Side-chain replacements in a nanobody against FeoA

The starting design was a nanobody (VHH) of 124 residues directed at the archaeal iron transport protein FeoA, and it had no reliable placement on its target. All structures here were predicted, and every effect on binding was judged by computation rather than measured.

Target sequence: MTMESPRSIDRDCSDDSSVGSSVPVAFLKKGEYGKVVNISGKREIKTYLEGLGFIRGTSVRIINNDSSGHILEVKGSRIAIDDGMAMKIMVSL

Starting nanobody: EVQLVESGGGLVQPGGSLRLSCAASGRISSRGVMGWYRQAPGKGRELVAGISLSGGIKGYADSVKGRFTISRDNAKNTLYLQMNSLRPEDTAVYYCAFIERFRSPYGGGATVYWGQGTLVTVSS

A model of the two together, with the target as the first chain:
């Protein structure tokens, strides 16, 4: 839950690496990949998206990412999500 | 290489406003994302707002949506964060980031550039 400042102990490196380099999947272009770091937002949304396969460490590829919607490929399945959910799936590049 | 320098932090009362600036030196490609992250005392660093460089798509954390506005001036190579209706829980060190994607056979790989951070304190 709370990511403590790692400057006082060795966990500093893992906090900066995992959180500071992540972006919402909504920012990726068609054909690009990201690896899920976490899901932001409320518990119900997090549980829902994790149930779809957006679990930490899982690769996500962008199939379509425009005004008509967000289609992502995860674990071999294509999943359509709205803009709000695409802003909550945080990935590392 | 790319260097990022933040400015505009300071002490402000609740309800007040601040505008953060992030001046970038060096070449900023269109491959990636620029954004503002923050780290509050005792907490991890979190995304506040970001902008996709290829499409100009903007996004905000739920906690700041409607109060903060991200913008970019390409001619000045500068990223801005307008922060309105500030609350004590917005107190943090704010970092500018550029996450530049490199070409890869299957789309992976990025370089992350960070600024030094600028402190924002919201207190009465």
């Amino acid at each position: 839950m709370t990511m403590e400042s790692p400057r006082s102990i060795d966990r500093d490196c893992s906090d900066d690496s995992s959180v500071g380099s992540s972006v919402p999947v909504a920012f990726l272009k068609k054909g690009e990949y990201g690896k899920v770091v976490n899901i932001s937002g409320k518990r119900e949304i997090k549980t829902y998206l994790e149930g779809l396969g957006f679990i930490r460490g899982t690769s996500v590829r962008i199939i379509n990412n425009d005004s008509s919607g967000h289609i992502l490929e995860v674990k071999g399945s294509r999943i359509a999500i709205d803009d709000g959910m695409a802003m909550k799936i945080m990935v590392s590049l | 290489e790319v260097q990022l320098v933040e400015s505009g932090g300071g002490l402000v009362q609740p309800g007040g406003s601040l505008r953060l600036s992030c001046a970038a030196s060096g070449r900023i490609s269109s491959r990636g994302v620029m954004g503002w992250y923050r780290q509050a005392p005792g907490k991890g660093r979190e995304l506040v707002a970001g902008i996709s460089l290829s499409g100009g798509i903007k996004g905000y954390a739920d906690s700041v949506k409607g109060r903060f506005t991200i913008s970019r001036d390409n001619a000045k190579n500068t990223l801005y964060l307008q922060m309105n209706s500030l609350r004590p829980e917005d107190t943090a060190v704010y970092y500018c980031a550029f996450i530049e994607r490199f070409r890869s056979p299957y789309g992976g790989g990025a370089t992350v550039y960070w600024g030094q951070g600028t402190l924002v304190t919201v207190s009465s």

Residues are numbered sequentially along each chain, not by an antibody scheme. Each round was made on the best design so far, the template, and compared with it.

Round one made p.Val112Arg in CDR3, where the valine had no assignable contacts because the pose was uncertain. With this replacement, the binder was predicted to grip the target more tightly than the starting design did. Arg112 lay against target Ser21 and hydrogen-bonded to it, so a long, polar side chain apparently supplied an anchor that valine could not. This variant became the template.

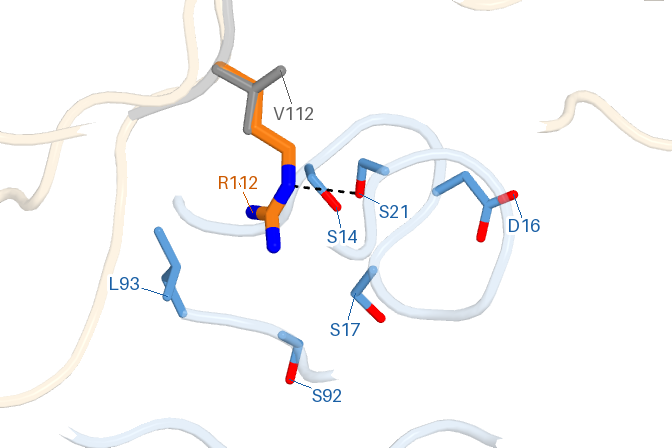
The p.Val112Arg replacement near target Asp16, Ser21 and Leu93, with the old side chain gray, the new one orange and target residues blue. Here and below, any dashes link polar atoms that lie close in one sampled model; some don't hold up in repeat predictions, and the text doesn't count them.

Round two tried p.Arg112Asp, exchanging the arginine that bonded to target Ser21. There was reason to expect weaker binding, and no dependable pose remained. Aspartate is short and cannot donate a side-chain hydrogen bond, and its charge may have suited a site near target Asp15 and Asp16 poorly. Arg112 stayed.

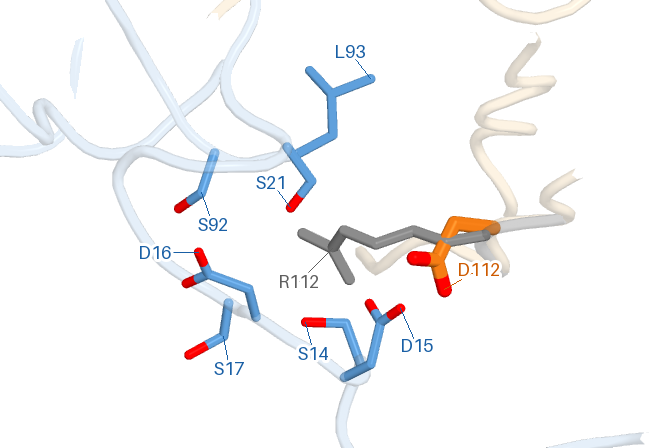
The p.Arg112Asp replacement with target Asp15, Asp16, Ser21 and Leu93.

Round three put p.Arg112Leu at the same contact with target Ser21. Afterwards the binder likely bound far more loosely, again without a settled pose. Leucine has no polar group, so like valine it presumably could not satisfy this serine-rich patch. Arginine was retained.

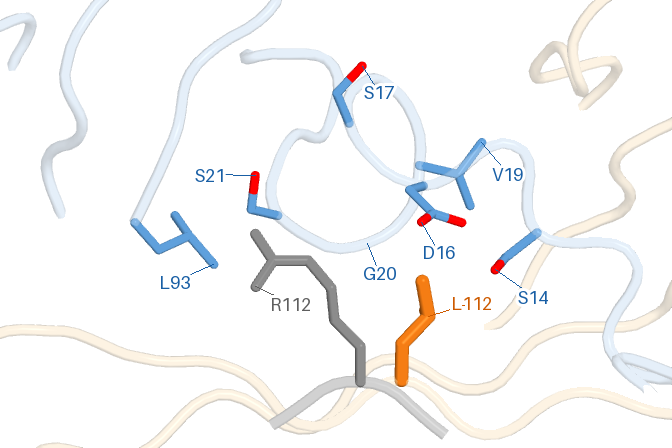
The p.Arg112Leu replacement with target Val19, Gly20, Ser21 and Leu93.

In round four, p.Pro105Ser altered a CDR3 proline that had no consistent contact with the target. The predicted affinity rose. Ser105 made no regular contact either, but framework Arg45 gained a hydrogen bond to the backbone of target Gly20, while Arg112 lost its packing against Ser21 and kept its hydrogen bond. The effect seemed indirect, perhaps because removing the proline ring let the loop relax. Ser105 was carried forward.

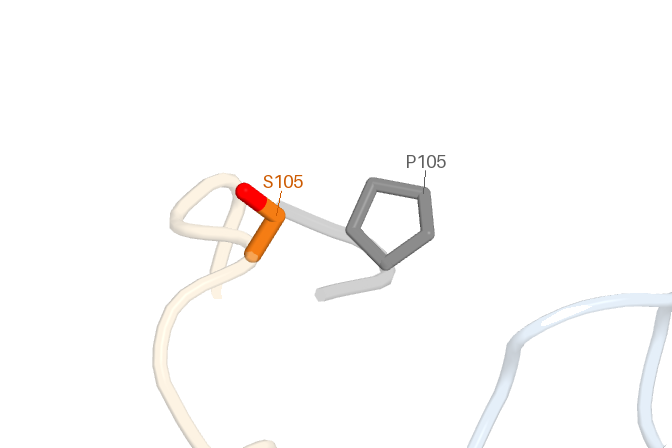
The p.Pro105Ser replacement, with no target residue near enough to draw.

Round five made p.Gly108Arg at a CDR3 glycine that only grazed Leu93, the target's C-terminal residue. This was likely a large setback, and the pose became uncertain. The loop may have needed glycine's backbone freedom, or lacked room for arginine. The template was unchanged.

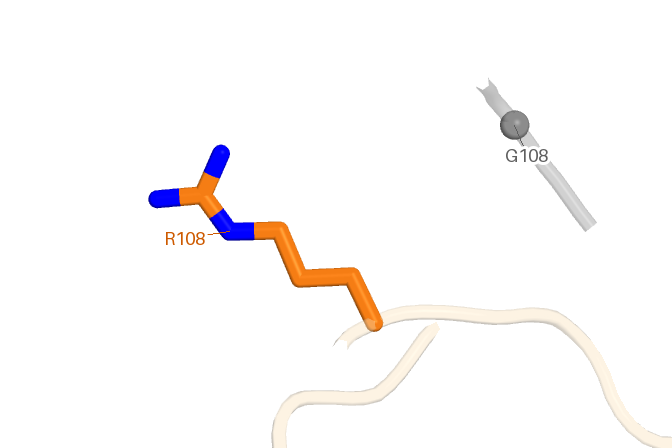
The p.Gly108Arg replacement, with no target residue in range.

Round six combined p.Gly50Ala and p.Ser52Pro in CDR2, where Gly50 brushed target Phe27 and Ser52 rested against it. Predicted affinity stood far below that of the template, with no trustworthy pose. An added methyl could have crowded the site, or proline could have distorted the loop, but this round could not separate the two. Neither was kept.

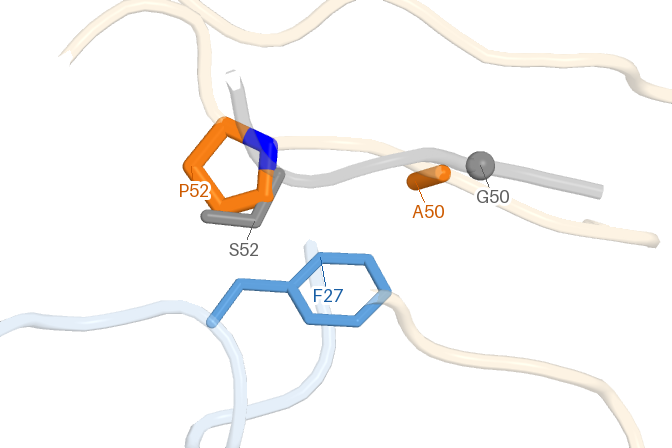
The p.Gly50Ala and p.Ser52Pro replacements with target Phe27.

Round seven paired p.Val33Phe in CDR1 with p.Ile99Leu in CDR3. The binder's Val33 had packed against target Val23 and Phe27, and its Ile99 against target Ser21 and Leu93. Once both were replaced, the modelled grip was much looser and the binder had no clear placement. Both replacements preserved hydrophobic character, which suggested that size or branching mattered at one or both positions. The original residues stayed.

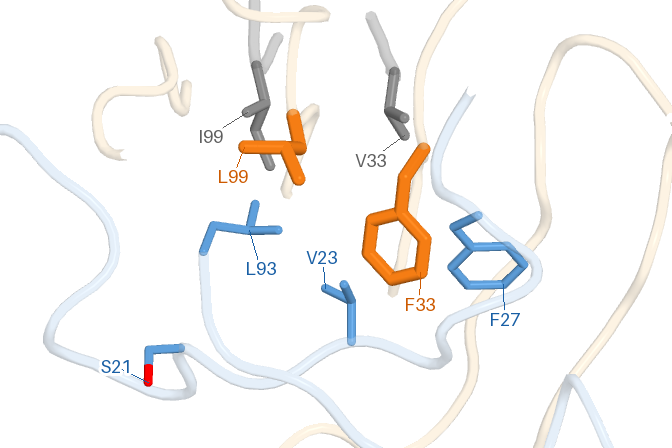
The p.Val33Phe and p.Ile99Leu replacements with target Ser21, Val23, Phe27 and Leu93.

Round eight introduced p.Ser104Arg at a CDR3 serine with no persistent target contact. There was reason to expect much weaker binding. Arg104 found no partner, the pose moved, and binder Arg45 lost its bond to the backbone of target Gly20. Local contacts did not explain this, though a change in loop shape might. Ser104 was retained.

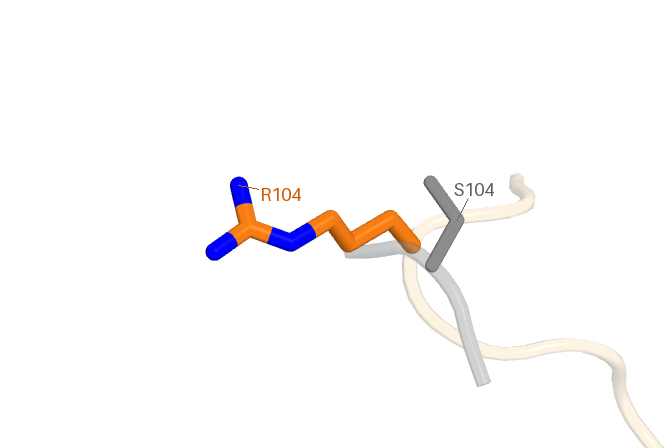
The p.Ser104Arg replacement, with no target residue close by.

Round nine tested p.Arg112Tyr, where the arginine still hydrogen-bonded to target Ser21. After this replacement the binder likely bound far more loosely. Tyr112 did pack against Ser21 and bond to its backbone, but the binder shifted. Its Val33 came off target Val23, and its Tyr37 and Arg45 lost their bonds to the backbone of target Ser21 and Gly20, respectively. The rigid ring seemed to make its own contact at the expense of the rest, so hydrogen bonding alone was not enough here. Arg112 remained.

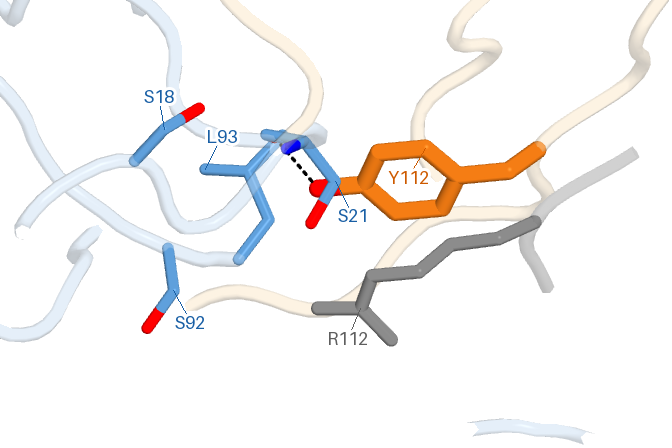
The p.Arg112Tyr replacement with target Ser18, Ser21, Ser92 and Leu93.

Round ten made p.Ser52Pro alone, at the CDR2 serine lying against target Phe27. The predicted affinity fell sharply and the pose was no longer defined. Proline was thus enough to account for the result of round six, probably by constraining the backbone, and the effect of p.Gly50Ala remained unknown. The variant was dropped.

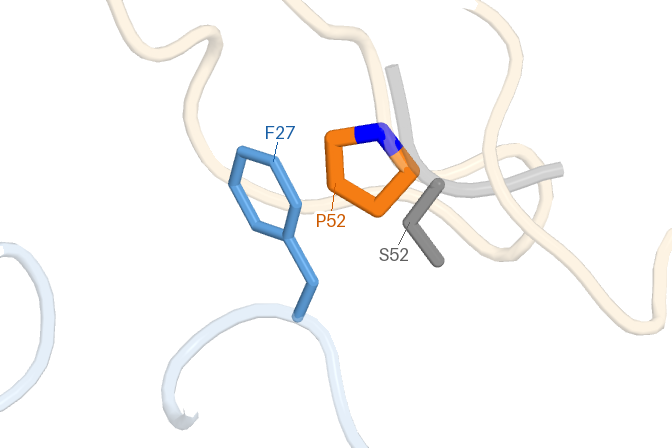
The p.Ser52Pro replacement with target Phe27.

Round eleven combined p.Ser52Ala and p.Ile57Arg, at two CDR2 residues that both packed against target Phe27. The pair was likely an improvement. In an adjusted pose, Ala52 still met Phe27, while Arg57 lay against Phe27 and Met87 and formed a salt bridge with target Asp83. Binder Ser54 also came to rest on target Lys29. Arginine plausibly kept the hydrophobic contact through its aliphatic stem while its tip reached the carboxylate, although neither replacement was tested alone. Both entered the template.

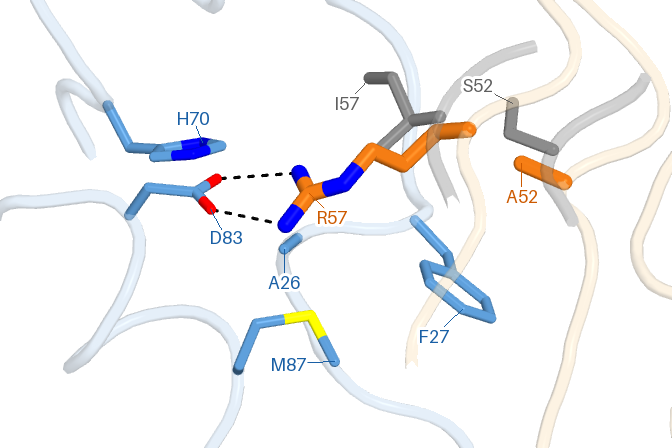
The p.Ser52Ala and p.Ile57Arg replacements with target Phe27, His70, Asp83 and Met87.

Round twelve made p.Gly109Pro and p.Thr111Trp in CDR3. Gly109 had shared a main-chain hydrogen bond with target Leu93, whereas Thr111 had no stable contact. Computed affinity stood far below that of the template. Neither new residue engaged the target consistently, and the pose moved, costing binder Tyr37 its bond to the target Ser21 backbone, Ser54 its contact with Lys29, and Ile99 its contact with Leu93. Proline lacks an amide hydrogen and may have broken the main-chain pairing, but the bulky tryptophan could also have contributed. Both were discarded.

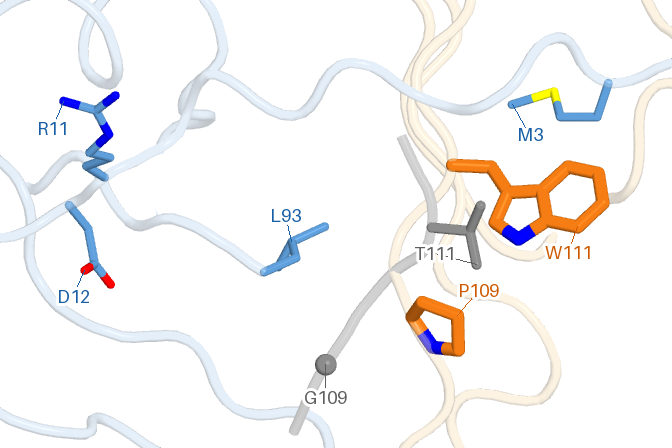
The p.Gly109Pro and p.Thr111Trp replacements with target Met3, Arg11, Asp12 and Leu93.

Round thirteen joined p.Tyr106Phe and p.Tyr113Gly, also in CDR3. Tyr106 had hydrogen-bonded through its backbone to target Tyr33, and Tyr113 had no lasting target contact. With both replaced, the binder was predicted to hold the target much more loosely, and it had no reliable pose. Phenylalanine could in principle make the same backbone bond, so the contacts gave no clear explanation. Losing the ring at 113 may have left the loop less well supported. Both tyrosines stayed.

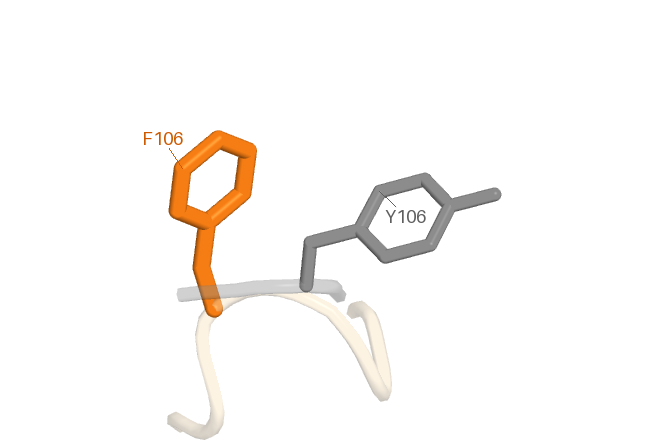
The p.Tyr106Phe replacement, with no target residue near enough to draw.

Round fourteen brought together p.Gly55Trp in CDR2 and p.Gly107Pro in CDR3. Gly55 had no regular contact, while the backbone of Gly107 hydrogen-bonded to target Tyr33. There was reason to expect stronger binding. Trp55 packed against target Phe27 and hydrogen-bonded to its backbone, and Pro107 traded the glycine's bond for packing against Tyr33. As the pose shifted, binder Arg112 regained its packing on target Ser21 and Arg101 lost its packing on target Glu32. Each new ring met an aromatic target residue, which may explain the gain, though the credit could not be divided. Both were carried forward.

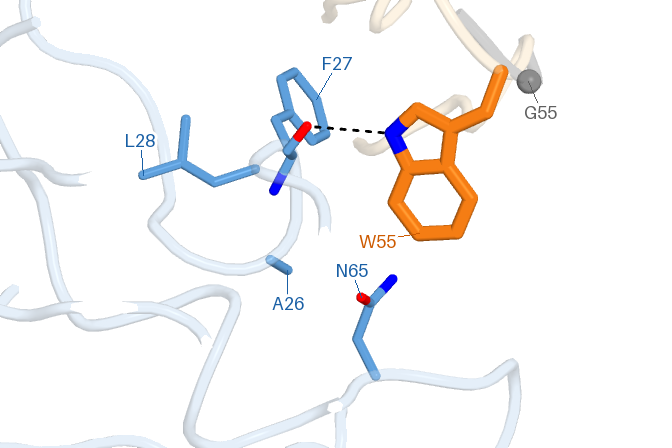
The p.Gly55Trp replacement with target Ala26, Phe27, Leu28 and Asn65.

Round fifteen made p.Lys58Thr at a CDR2 lysine on the fringe of target Phe27. Afterwards the binder likely bound about as before. Threonine touched Phe27 just as lightly, suggesting that little depended on this side chain. The template kept Lys58.

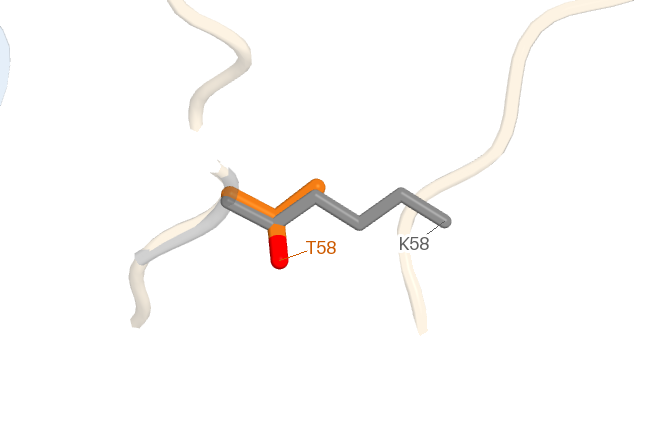
The p.Lys58Thr replacement, with no target residue in range.

Round sixteen tried p.Ser105Gly at the CDR3 serine, which by then skimmed target Gly31 and Tyr33. The predicted affinity held roughly steady. Gly105 made no consistent contact, which fitted the idea that round four had gained from removing proline more than from adding a hydroxyl. Ser105 stayed.

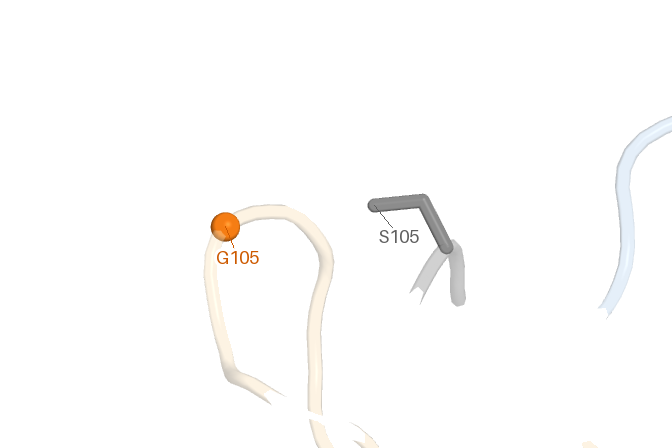
The p.Ser105Gly replacement, with no target residue close by.

The best design overall came from round fourteen and carried p.Ser52Ala, p.Gly55Trp, p.Ile57Arg, p.Pro105Ser, p.Gly107Pro and p.Val112Arg. It was predicted to bind far better than the starting design, through a confidently modelled interface.

Final nanobody: EVQLVESGGGLVQPGGSLRLSCAASGRISSRGVMGWYRQAPGKGRELVAGIALSWGRKGYADSVKGRFTISRDNAKNTLYLQMNSLRPEDTAVYYCAFIERFRSSYPGGATRYWGQGTLVTVSS

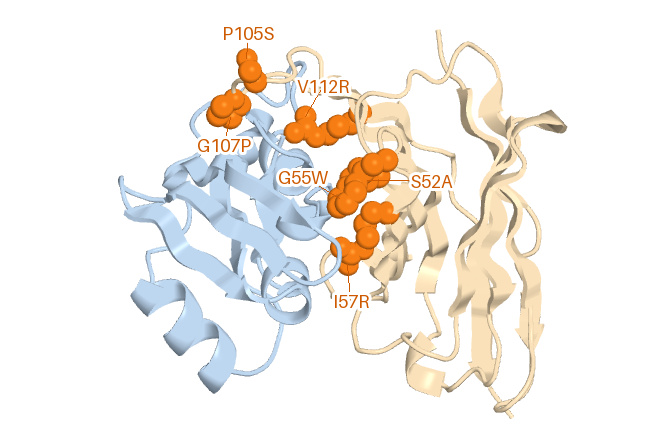
The whole final complex, with the target pale blue, the binder pale orange and the side chains that differ from the start as orange spheres.

Taken together, the predictions favored a binder that covered target Phe27 and held the segment from Gly20 to Pro24. Around Phe27 they favored the binder's compact Val33, a small residue other than proline at 52, a tryptophan at 55 that could both pack and hydrogen-bond, and an arginine at 57 that reached target Asp83. Along target Gly20 to Ser22, framework Tyr37 and Arg45 supplied hydrogen bonds to the backbone and Trp114 supplied packing, while position 112 did best with a long, flexible, positively charged donor. Framework Leu47 covered target Pro24 and Met90, and Asp62 paired with target Lys88. In CDR3, Ile99, Arg101 and Ala110 gathered around target Leu93, Gly109 bonded to its main chain, and Pro107 lay on target Tyr33.

The predictions went against aspartate, leucine, valine or tyrosine at 112, proline at 52 or 105, and arginine at 104 or 108. They also disfavored the paired replacements at 33 and 99, 109 and 111, and 106 and 113, without showing which member was responsible. Proline and arginine each appeared in both favored and disfavored designs, so their value seemed to depend on whether the loop could accommodate them and the target offered a suitable partner.